Antibody Fv design against a Methanobacterium SAVED domain protein

The binder covers a surface of strand, flanking helices and loops, where lysines and acidic residues lie among hydrophobic side chains. The target is a SMODS-associated and fused to various effectors (SAVED) domain-containing protein from Methanobacterium, possibly just one domain of it.

Target sequence: MITLVTNIENSHFEEALTKTKAQKVVFVYEYLDDKDKFKTLFSDLDLPGDHELEYHHQSPDDLKIASEQLKKILSITFNESSDIYFALKPGALGLHILEAAKEFDIKSIKRIYVIQGDKLDDFKACVW

Starting Fv: VH: QVQLVQSGAEVKKPGASVKVSCKASGYTFTLSGISWVRQAPGQGLEWMGWIYPSTGATNYAQKLQGRVTMTTDTSTSTAYMELRSLRSDDTAVYYCAREKFTGDDVLQLWGRGTLVTVSS VL: DIQMTQSPSSVSASVGDRVTITCRASQGIDRFLAWYQQKPGKAPKLLIYAASKLQSGVPSRFSGSGSGTDFTLTISSLQPEDFATYYCQQNLKDPWTFGGGTKVEIK

Modelled complex:
Amino acid sequence: MITLVTNIENSHFEEALTKTKAQKVVFVYEYLDDKDKFKTLFSDLDLPGDHELEYHHQSPDDLKIASEQLKKILSITFNESSDIYFALKPGALGLHILEAAKEFDIKSIKRIYVIQGDKLDDFKACVW
Amino acid sequence: QVQLVQSGAEVKKPGASVKVSCKASGYTFTLSGISWVRQAPGQGLEWMGWIYPSTGATNYAQKLQGRVTMTTDTSTSTAYMELRSLRSDDTAVYYCAREKFTGDDVLQLWGRGTLVTVSS
Amino acid sequence: DIQMTQSPSSVSASVGDRVTITCRASQGIDRFLAWYQQKPGKAPKLLIYAASKLQSGVPSRFSGSGSGTDFTLTISSLQPEDFATYYCQQNLKDPWTFGGGTKVEIK
């Protein structure tokens, strides 16, 4: 299964989904407004029924709890996916997601995309 | 071991208030949101609102706005729901329910319920 | 608010029967729908989330389908422990409204 792990709740999400051909999306967010934006965005895409969605709140106030949550989510994701893509906004949550991912088999990670300016750029060759 | 333990049944008069407690054990309390759901005798389920313990953020059903307050105490891993200005049609079993870890807004773990009876 | 309409309100069935319950949303909710089972005197139990995903520990005879406004819960071969009331719930928008319930009874 191809899985996209993302915290993007804007039009770059559709770009990421197109580039990766992921059938499962794991959305991670810190703030409730981002959850609401993402649920609306996902619904508006009217994706086929074989697309799966999970979404997970991460505490913005307790980094230890957020790290525990991320590792739990990623453990499930790495166990059920053959190919994993990341598409991330710049900032602390994206870094925490990638830091948690280092604990798992990096061969399953195919690409890491990061928003830079108005573009979604491939970042894996520069980071790993 | 993973459970939500609710306070015991209560009998109240119209106009009074009730505060129901919901103590979480066996998991990290701040990892998931808590919803409150009620069920009048012989009736269906009614969602009352949610609270996220990690932020204290709440959202209440519009029908109950102004009468309901949801709080948490993270030091005791306990959620509370207070309903004020009780009426006879507030007689119900009140459930607390925790959201599923792998998906918000879906209620995976439920307390056993607290019967609140409002009668003159 | 999004209203959820369940049908039928009750169904009489025998062990081994295929049971189908429907749920209709008053507006599009994509796949943001869950199914719960409730036995008398007990709290509800999550069966299906995201319209079609089976909760861990739920028997494979339960399945969910649908998207948008029309949803179905199917029990492929009814077992004695499946006699209960079933509720759908939308969770796209607050308030997260429930359907009126469908009682599955022994024929």

All structures and outcomes here are computed predictions, and none comes from an assay. Binder residues are marked HC (heavy chain) or LC (light chain), and unmarked residues are the target's. Numbering runs sequentially along each chain rather than by an antibody scheme. Each variant is made from, and compared with, the best design so far.

1. With HC T28D and HC D105S, predicted affinity is about unchanged. HC Ser105 gives up the aspartate's salt bridges to Lys35 and Lys39 and its contacts with Tyr55. HC Asp28 trades packing against Ile65 for a salt bridge to Lys72, and the pose shifts. Gain and loss may cancel, and the starting design stays.

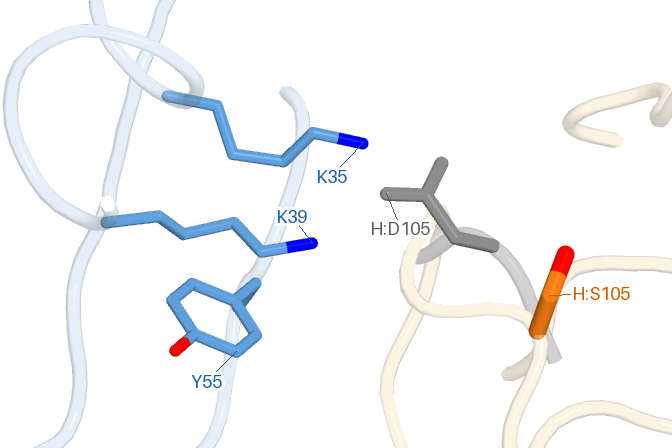
HC D105S beside Lys35, Lys39 and Tyr55, with the old side chain gray, the new one orange and target residues blue. Throughout, dashed lines are the polar contacts of just the one model drawn; the discussion ignores those that don't recur across predictions.

2. The variant with HC L31Y and HC F101L ranks worse. HC Leu31 originally rests against Ile65 and Gln69, and HC Phe101 against Lys72. The variant cannot be placed reliably, so a poorer fit to this helical patch is only an inference.

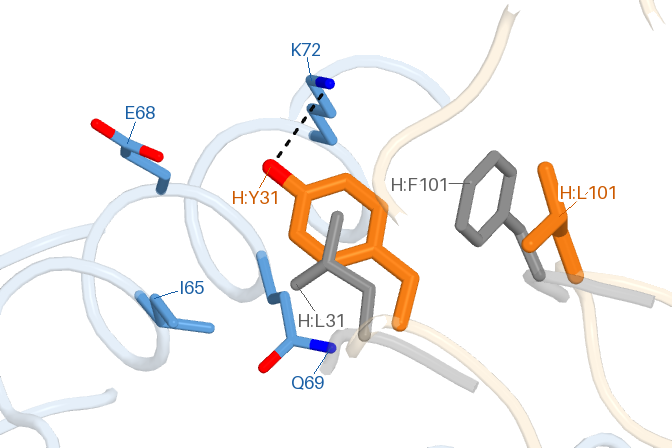
HC L31Y and HC F101L with Ile65, Glu68, Gln69 and Lys72.

3. LC R31A and LC K53R make predicted affinity fall sharply. Alanine cannot reproduce the reach of LC Arg31, which lies against Phe42 and hydrogen-bonds to the backbone of Leu47 and His51. LC Lys53 pairs with Glu52 and Glu54, and arginine keeps that charge in a different shape. No dependable pose shows which swap costs more.

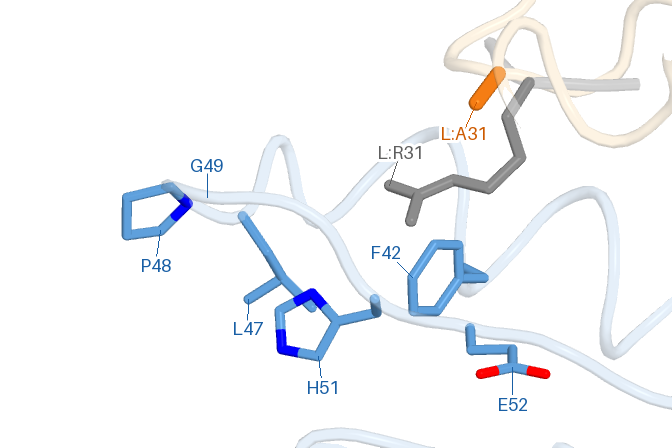
LC R31A with Phe42, Leu47 and His51.

4. HC T30Q with HC S54T leaves the ranking about level. Both positions are peripheral in this pose: HC Gln30 only grazes Ile65, and HC Thr54, like the serine before it, brushes His57, Ser59 and Asp61. Such light contact may explain the tolerance. Neither swap is kept.

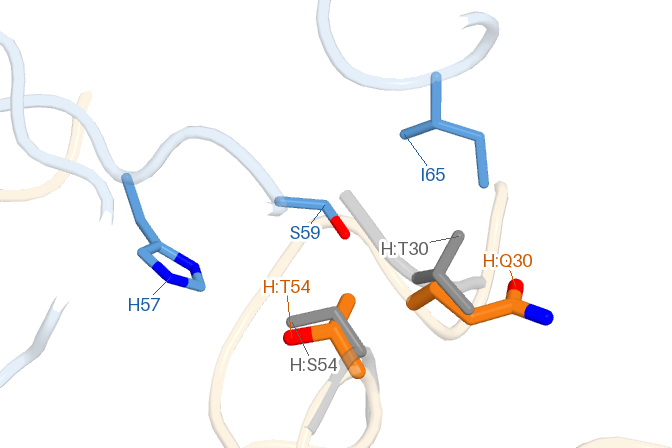
HC S54T and HC T30Q near His57, Ser59 and Ile65.

5. Combining HC F101L with LC K53Y ranks far worse. The first swap removes the ring that meets Lys72, and the second removes the charge that pairs with Glu52 and Glu54. The new contacts are uncertain. Since arginine at LC 53 also appears in a much poorer variant, lysine's shape may matter as well as its charge.

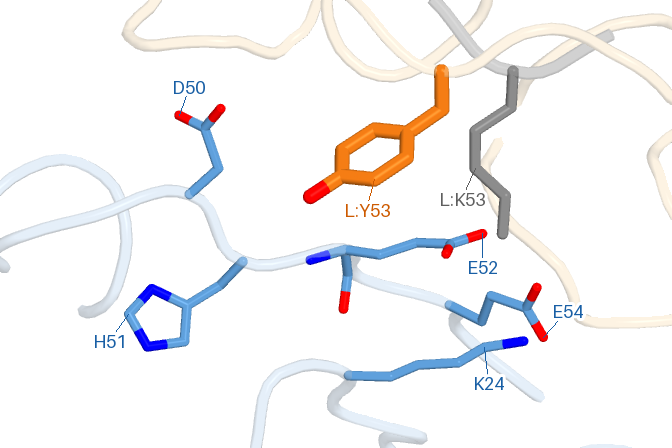
LC K53Y with Lys24, Glu52 and Glu54.

6. For HC T55L plus LC L92G, predicted affinity falls steeply. HC Thr55 only skims His57 and Pro60, as LC Leu92 does Lys39, and the variant has no trustworthy pose. These slight contacts do not explain so large a loss.

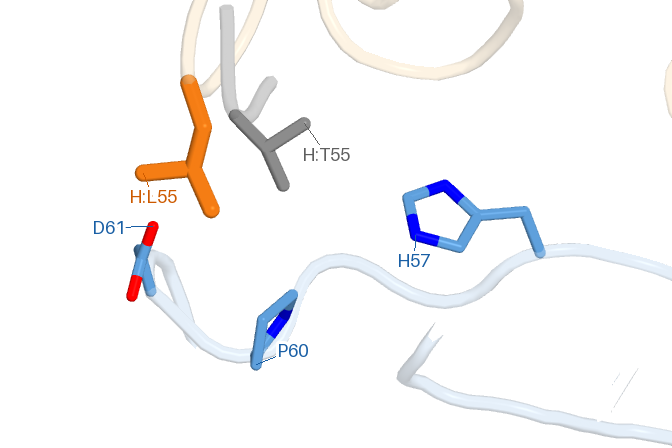
HC T55L laid onto the earlier design's pose, near His57, Pro60 and Asp61.

7. HC D105E and LC F32Y together rank far worse. HC Asp105 bridges Lys35 and Lys39 and hydrogen-bonds to Tyr55, while LC Phe32 sits against Lys39, Leu53 and Tyr55. This shared site may have little room for an extra methylene or hydroxyl, although the variant's placement is too uncertain to tell.

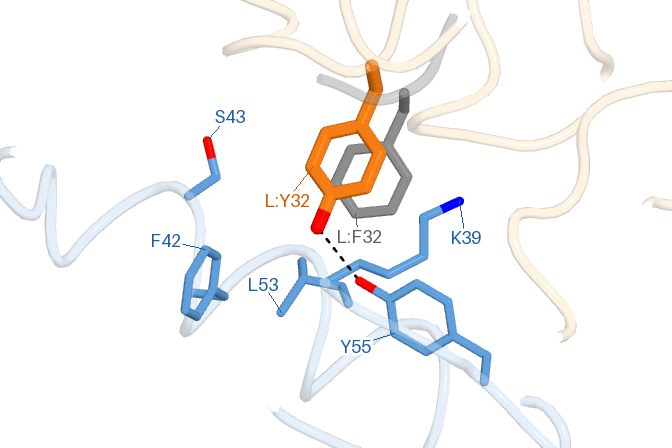
LC F32Y among Lys39, Phe42, Leu53 and Tyr55.

8. With LC F32M and LC N91Y, predicted affinity falls a long way. Both original residues engage Lys39, LC Phe32 by packing and LC Asn91 through a backbone hydrogen bond. No clear pose emerges. Losing one flat ring, or crowding the site with another, could be responsible.

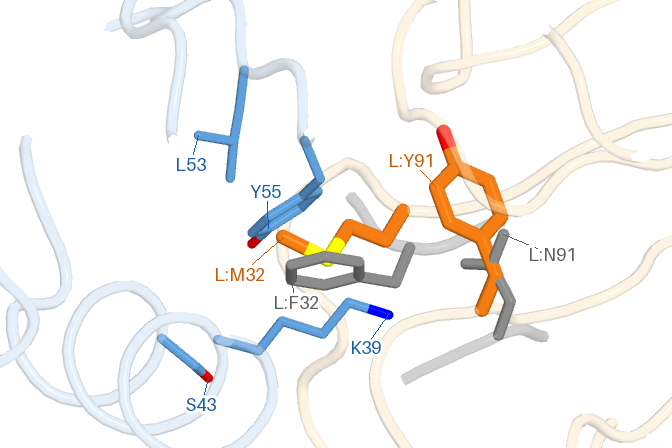
LC F32M and LC N91Y with Lys39, Ser43, Leu53 and Tyr55.

9. LC D30G with LC L92F ranks better and becomes the best design so far. LC Phe92 packs against Lys39 and Thr40, where leucine hardly reached Lys39. LC Gly30 replaces packing on Ser43 with a backbone hydrogen bond to it and removes a negative charge near Asp46. Fuller packing and less repulsion may both help. The pose also shifts, bringing HC Thr30 and HC Ser54 onto Gln69.

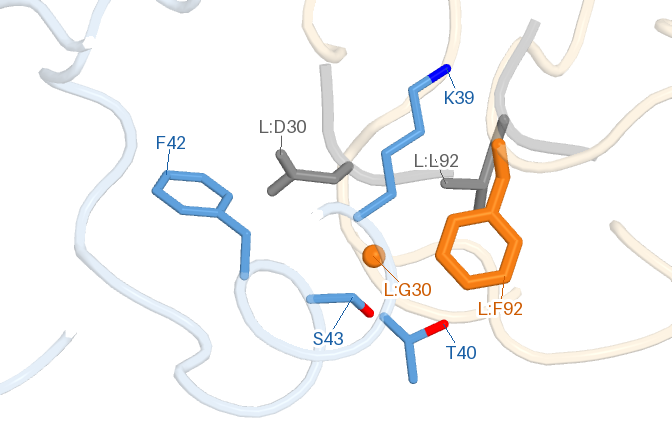
LC L92F and LC D30G with Lys39, Thr40, Phe42 and Ser43.

10. On adding HC Y52P and HC T102E, predicted affinity rises, and both swaps carry forward. HC Pro52 loses the tyrosine's hydrogen bonds to Tyr29 and Lys35 and only brushes His57. Where threonine made glancing contact, HC Glu102 hydrogen-bonds through its backbone to Tyr29 and Tyr55, and through its side chain to His56, Gln69 and the backbone of His57. The network looks favorable, but its effect cannot be separated from the proline's.

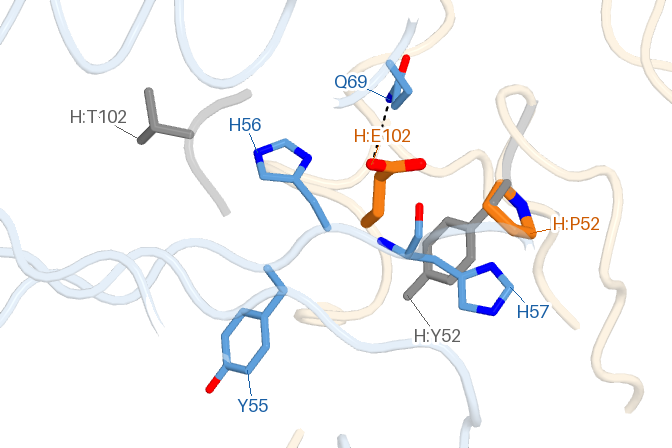
HC T102E and HC Y52P near Tyr55, His56, His57 and Gln69, with the old binder laid onto the new pose.

11. The variant carrying HC G103K and LC G30F ranks far worse. Both glycines make backbone hydrogen bonds, HC Gly103 to Lys35 and Lys39 and LC Gly30 to Ser43. Large side chains may block these close approaches, and the added lysine could be repelled by the target's own. There is no reliable pose to check this against.

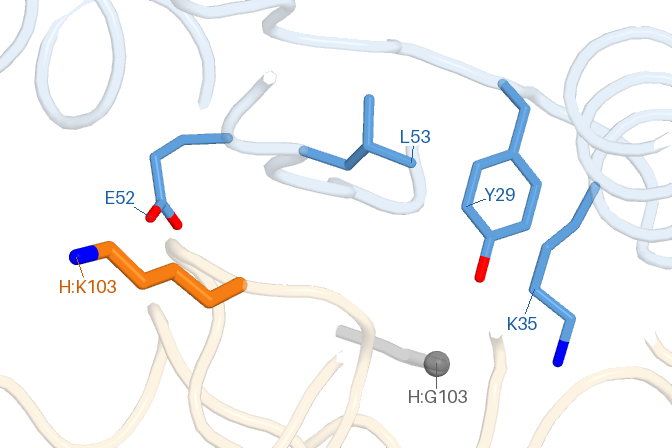
HC G103K laid onto the earlier design's pose, near Tyr29, Lys35, Glu52 and Leu53.

12. LC R31N and LC F92M bring a large fall in predicted affinity. LC Met92 keeps contact with Ser43 but loses the ring's packing against Lys39 and Thr40. LC Arg31 by now only grazes Gly49, and asparagine finds no lasting partner, so the missing ring seems the likelier cause. The salt bridge from LC Lys53 to Glu52 also disappears.

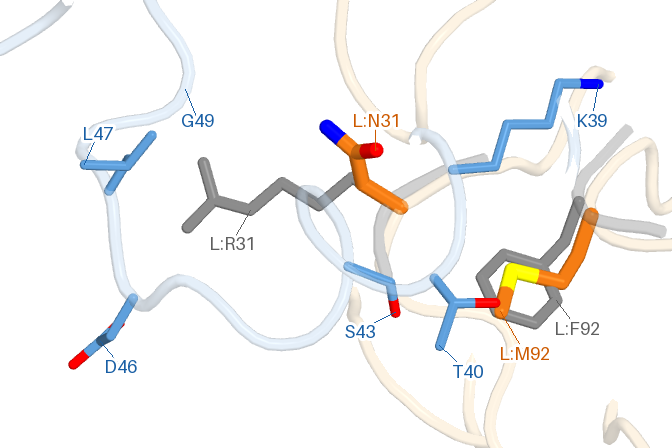
LC F92M and LC R31N with Lys39, Thr40, Ser43 and Gly49.

13. HC E102T with HC V106T ranks better and is the new best design so far. The restored HC Thr102 exchanges the glutamate's network for packing against Ile76 and a backbone hydrogen bond to Lys24, so that network is evidently dispensable. HC 106 has no steady contact as either residue, and any effect it has is probably indirect. Elsewhere, HC Leu31 gains contact with Lys72, HC Ala57 with Leu32, and HC Ser54 with the backbone of His57.

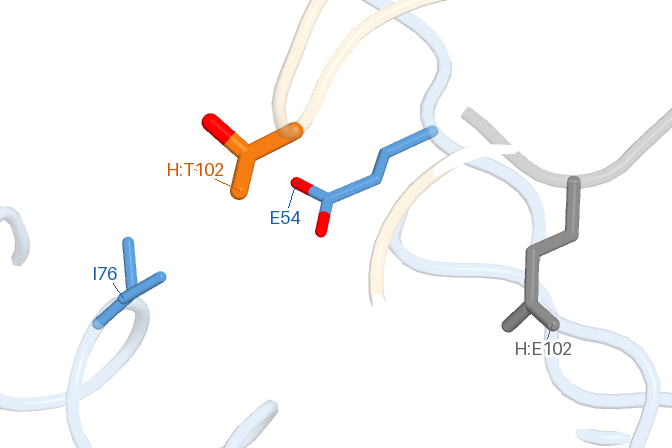
HC E102T near Glu54 and Ile76, with the old binder laid onto the new pose.

14. With HC L31G and HC P52E, predicted affinity falls heavily. Glycine strips away the leucine's packing against Lys72 and Ile73, while HC Glu52 still lies against His57 as proline did. Lost hydrophobic contact is a plausible cause, though the hydrogen bonds from HC Thr30 to Gln69 and HC Ser54 to His57 go as well.

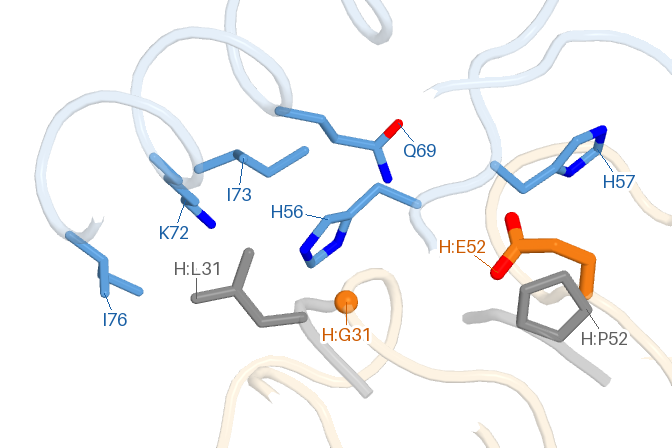
HC L31G and HC P52E with His57, Gln69, Lys72 and Ile73.

15. Pairing HC T30I with LC D94E ranks far worse. HC Thr30 hydrogen-bonds to Gln69 through both backbone and hydroxyl, whereas isoleucine merely skims Gln69 and Lys72. LC Glu94 no longer sits near the like-charged Asp36 but gains no partner. The lost bonds may explain the drop, since the glutamine tolerated at HC 30 in variant 4 came before they formed.

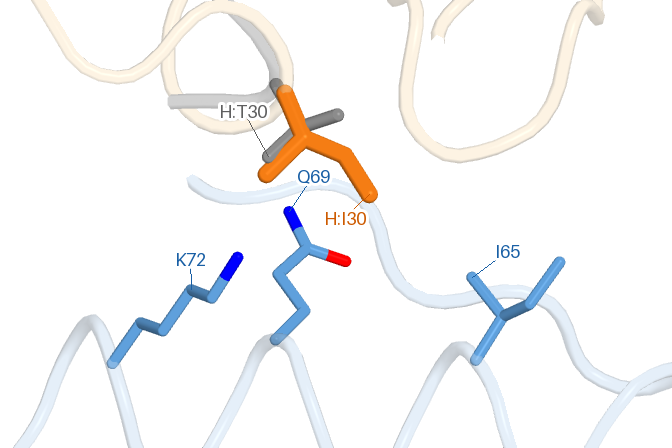
HC T30I with Ile65, Gln69 and Lys72.

16. For HC G103S plus LC F32A, predicted affinity falls sharply. Alanine removes the ring lying against Lys39, Phe42 and Leu53, while serine adds a side chain where HC Gly103 lightly touches the strand from Leu53 to Tyr55. The new arrangement is uncertain, and either lost packing or a constrained loop could account for the result.

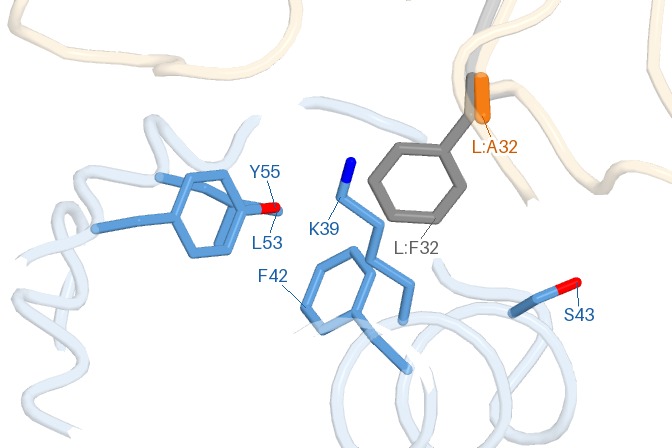
LC F32A laid onto the earlier design's pose, among Lys39, Phe42, Leu53 and Tyr55.

The best design overall is variant 13, which ranks far better than the start and has a confidently predicted interface. It carries HC Y52P, HC V106T, LC D30G and LC L92F.

Final Fv: VH: QVQLVQSGAEVKKPGASVKVSCKASGYTFTLSGISWVRQAPGQGLEWMGWIPPSTGATNYAQKLQGRVTMTTDTSTSTAYMELRSLRSDDTAVYYCAREKFTGDDTLQLWGRGTLVTVSS VL: DIQMTQSPSSVSASVGDRVTITCRASQGIGRFLAWYQQKPGKAPKLLIYAASKLQSGVPSRFSGSGSGTDFTLTISSLQPEDFATYYCQQNFKDPWTFGGGTKVEIK

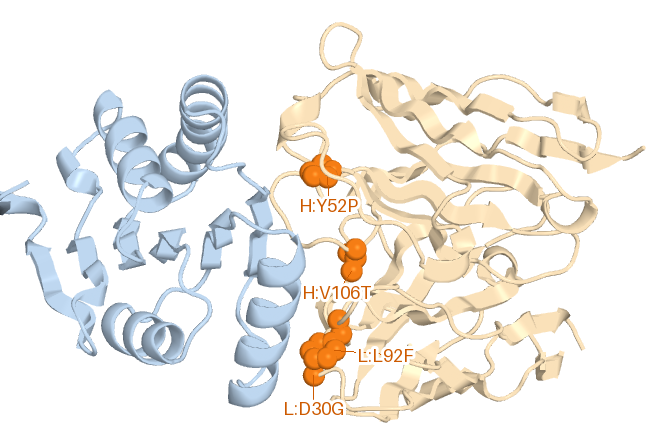
The whole final complex, with the target pale blue, the binder pale orange and side chains that differ from the start as orange spheres.

Because the swaps come in pairs, preferences at single positions remain inferences. The predictions favor a binder that surrounds Lys39, with phenylalanines at LC 32 and LC 92, a backbone hydrogen bond from LC Asn91, and a short acidic side chain at HC 105 that also reaches Lys35. Serine at HC 105 is tolerated in a variant that gains a salt bridge elsewhere. They also favor glycine at LC 30, beside Ser43, and lysine at LC 53, facing Glu52.

Along the helix from Gln69 to Ile76, the favored side chains are a small hydrogen-bonding threonine at HC 30 and residues with nonpolar surface to offer: HC Leu31, HC Phe101 and HC Thr102. Around His57, compact residues suit the models, namely HC Pro52, HC Ser54 and HC Thr55. The predictions argue against replacing either LC phenylalanine, putting bulk at LC 30 or HC 103, trimming HC Leu31, or assuming that a chemically similar swap is harmless.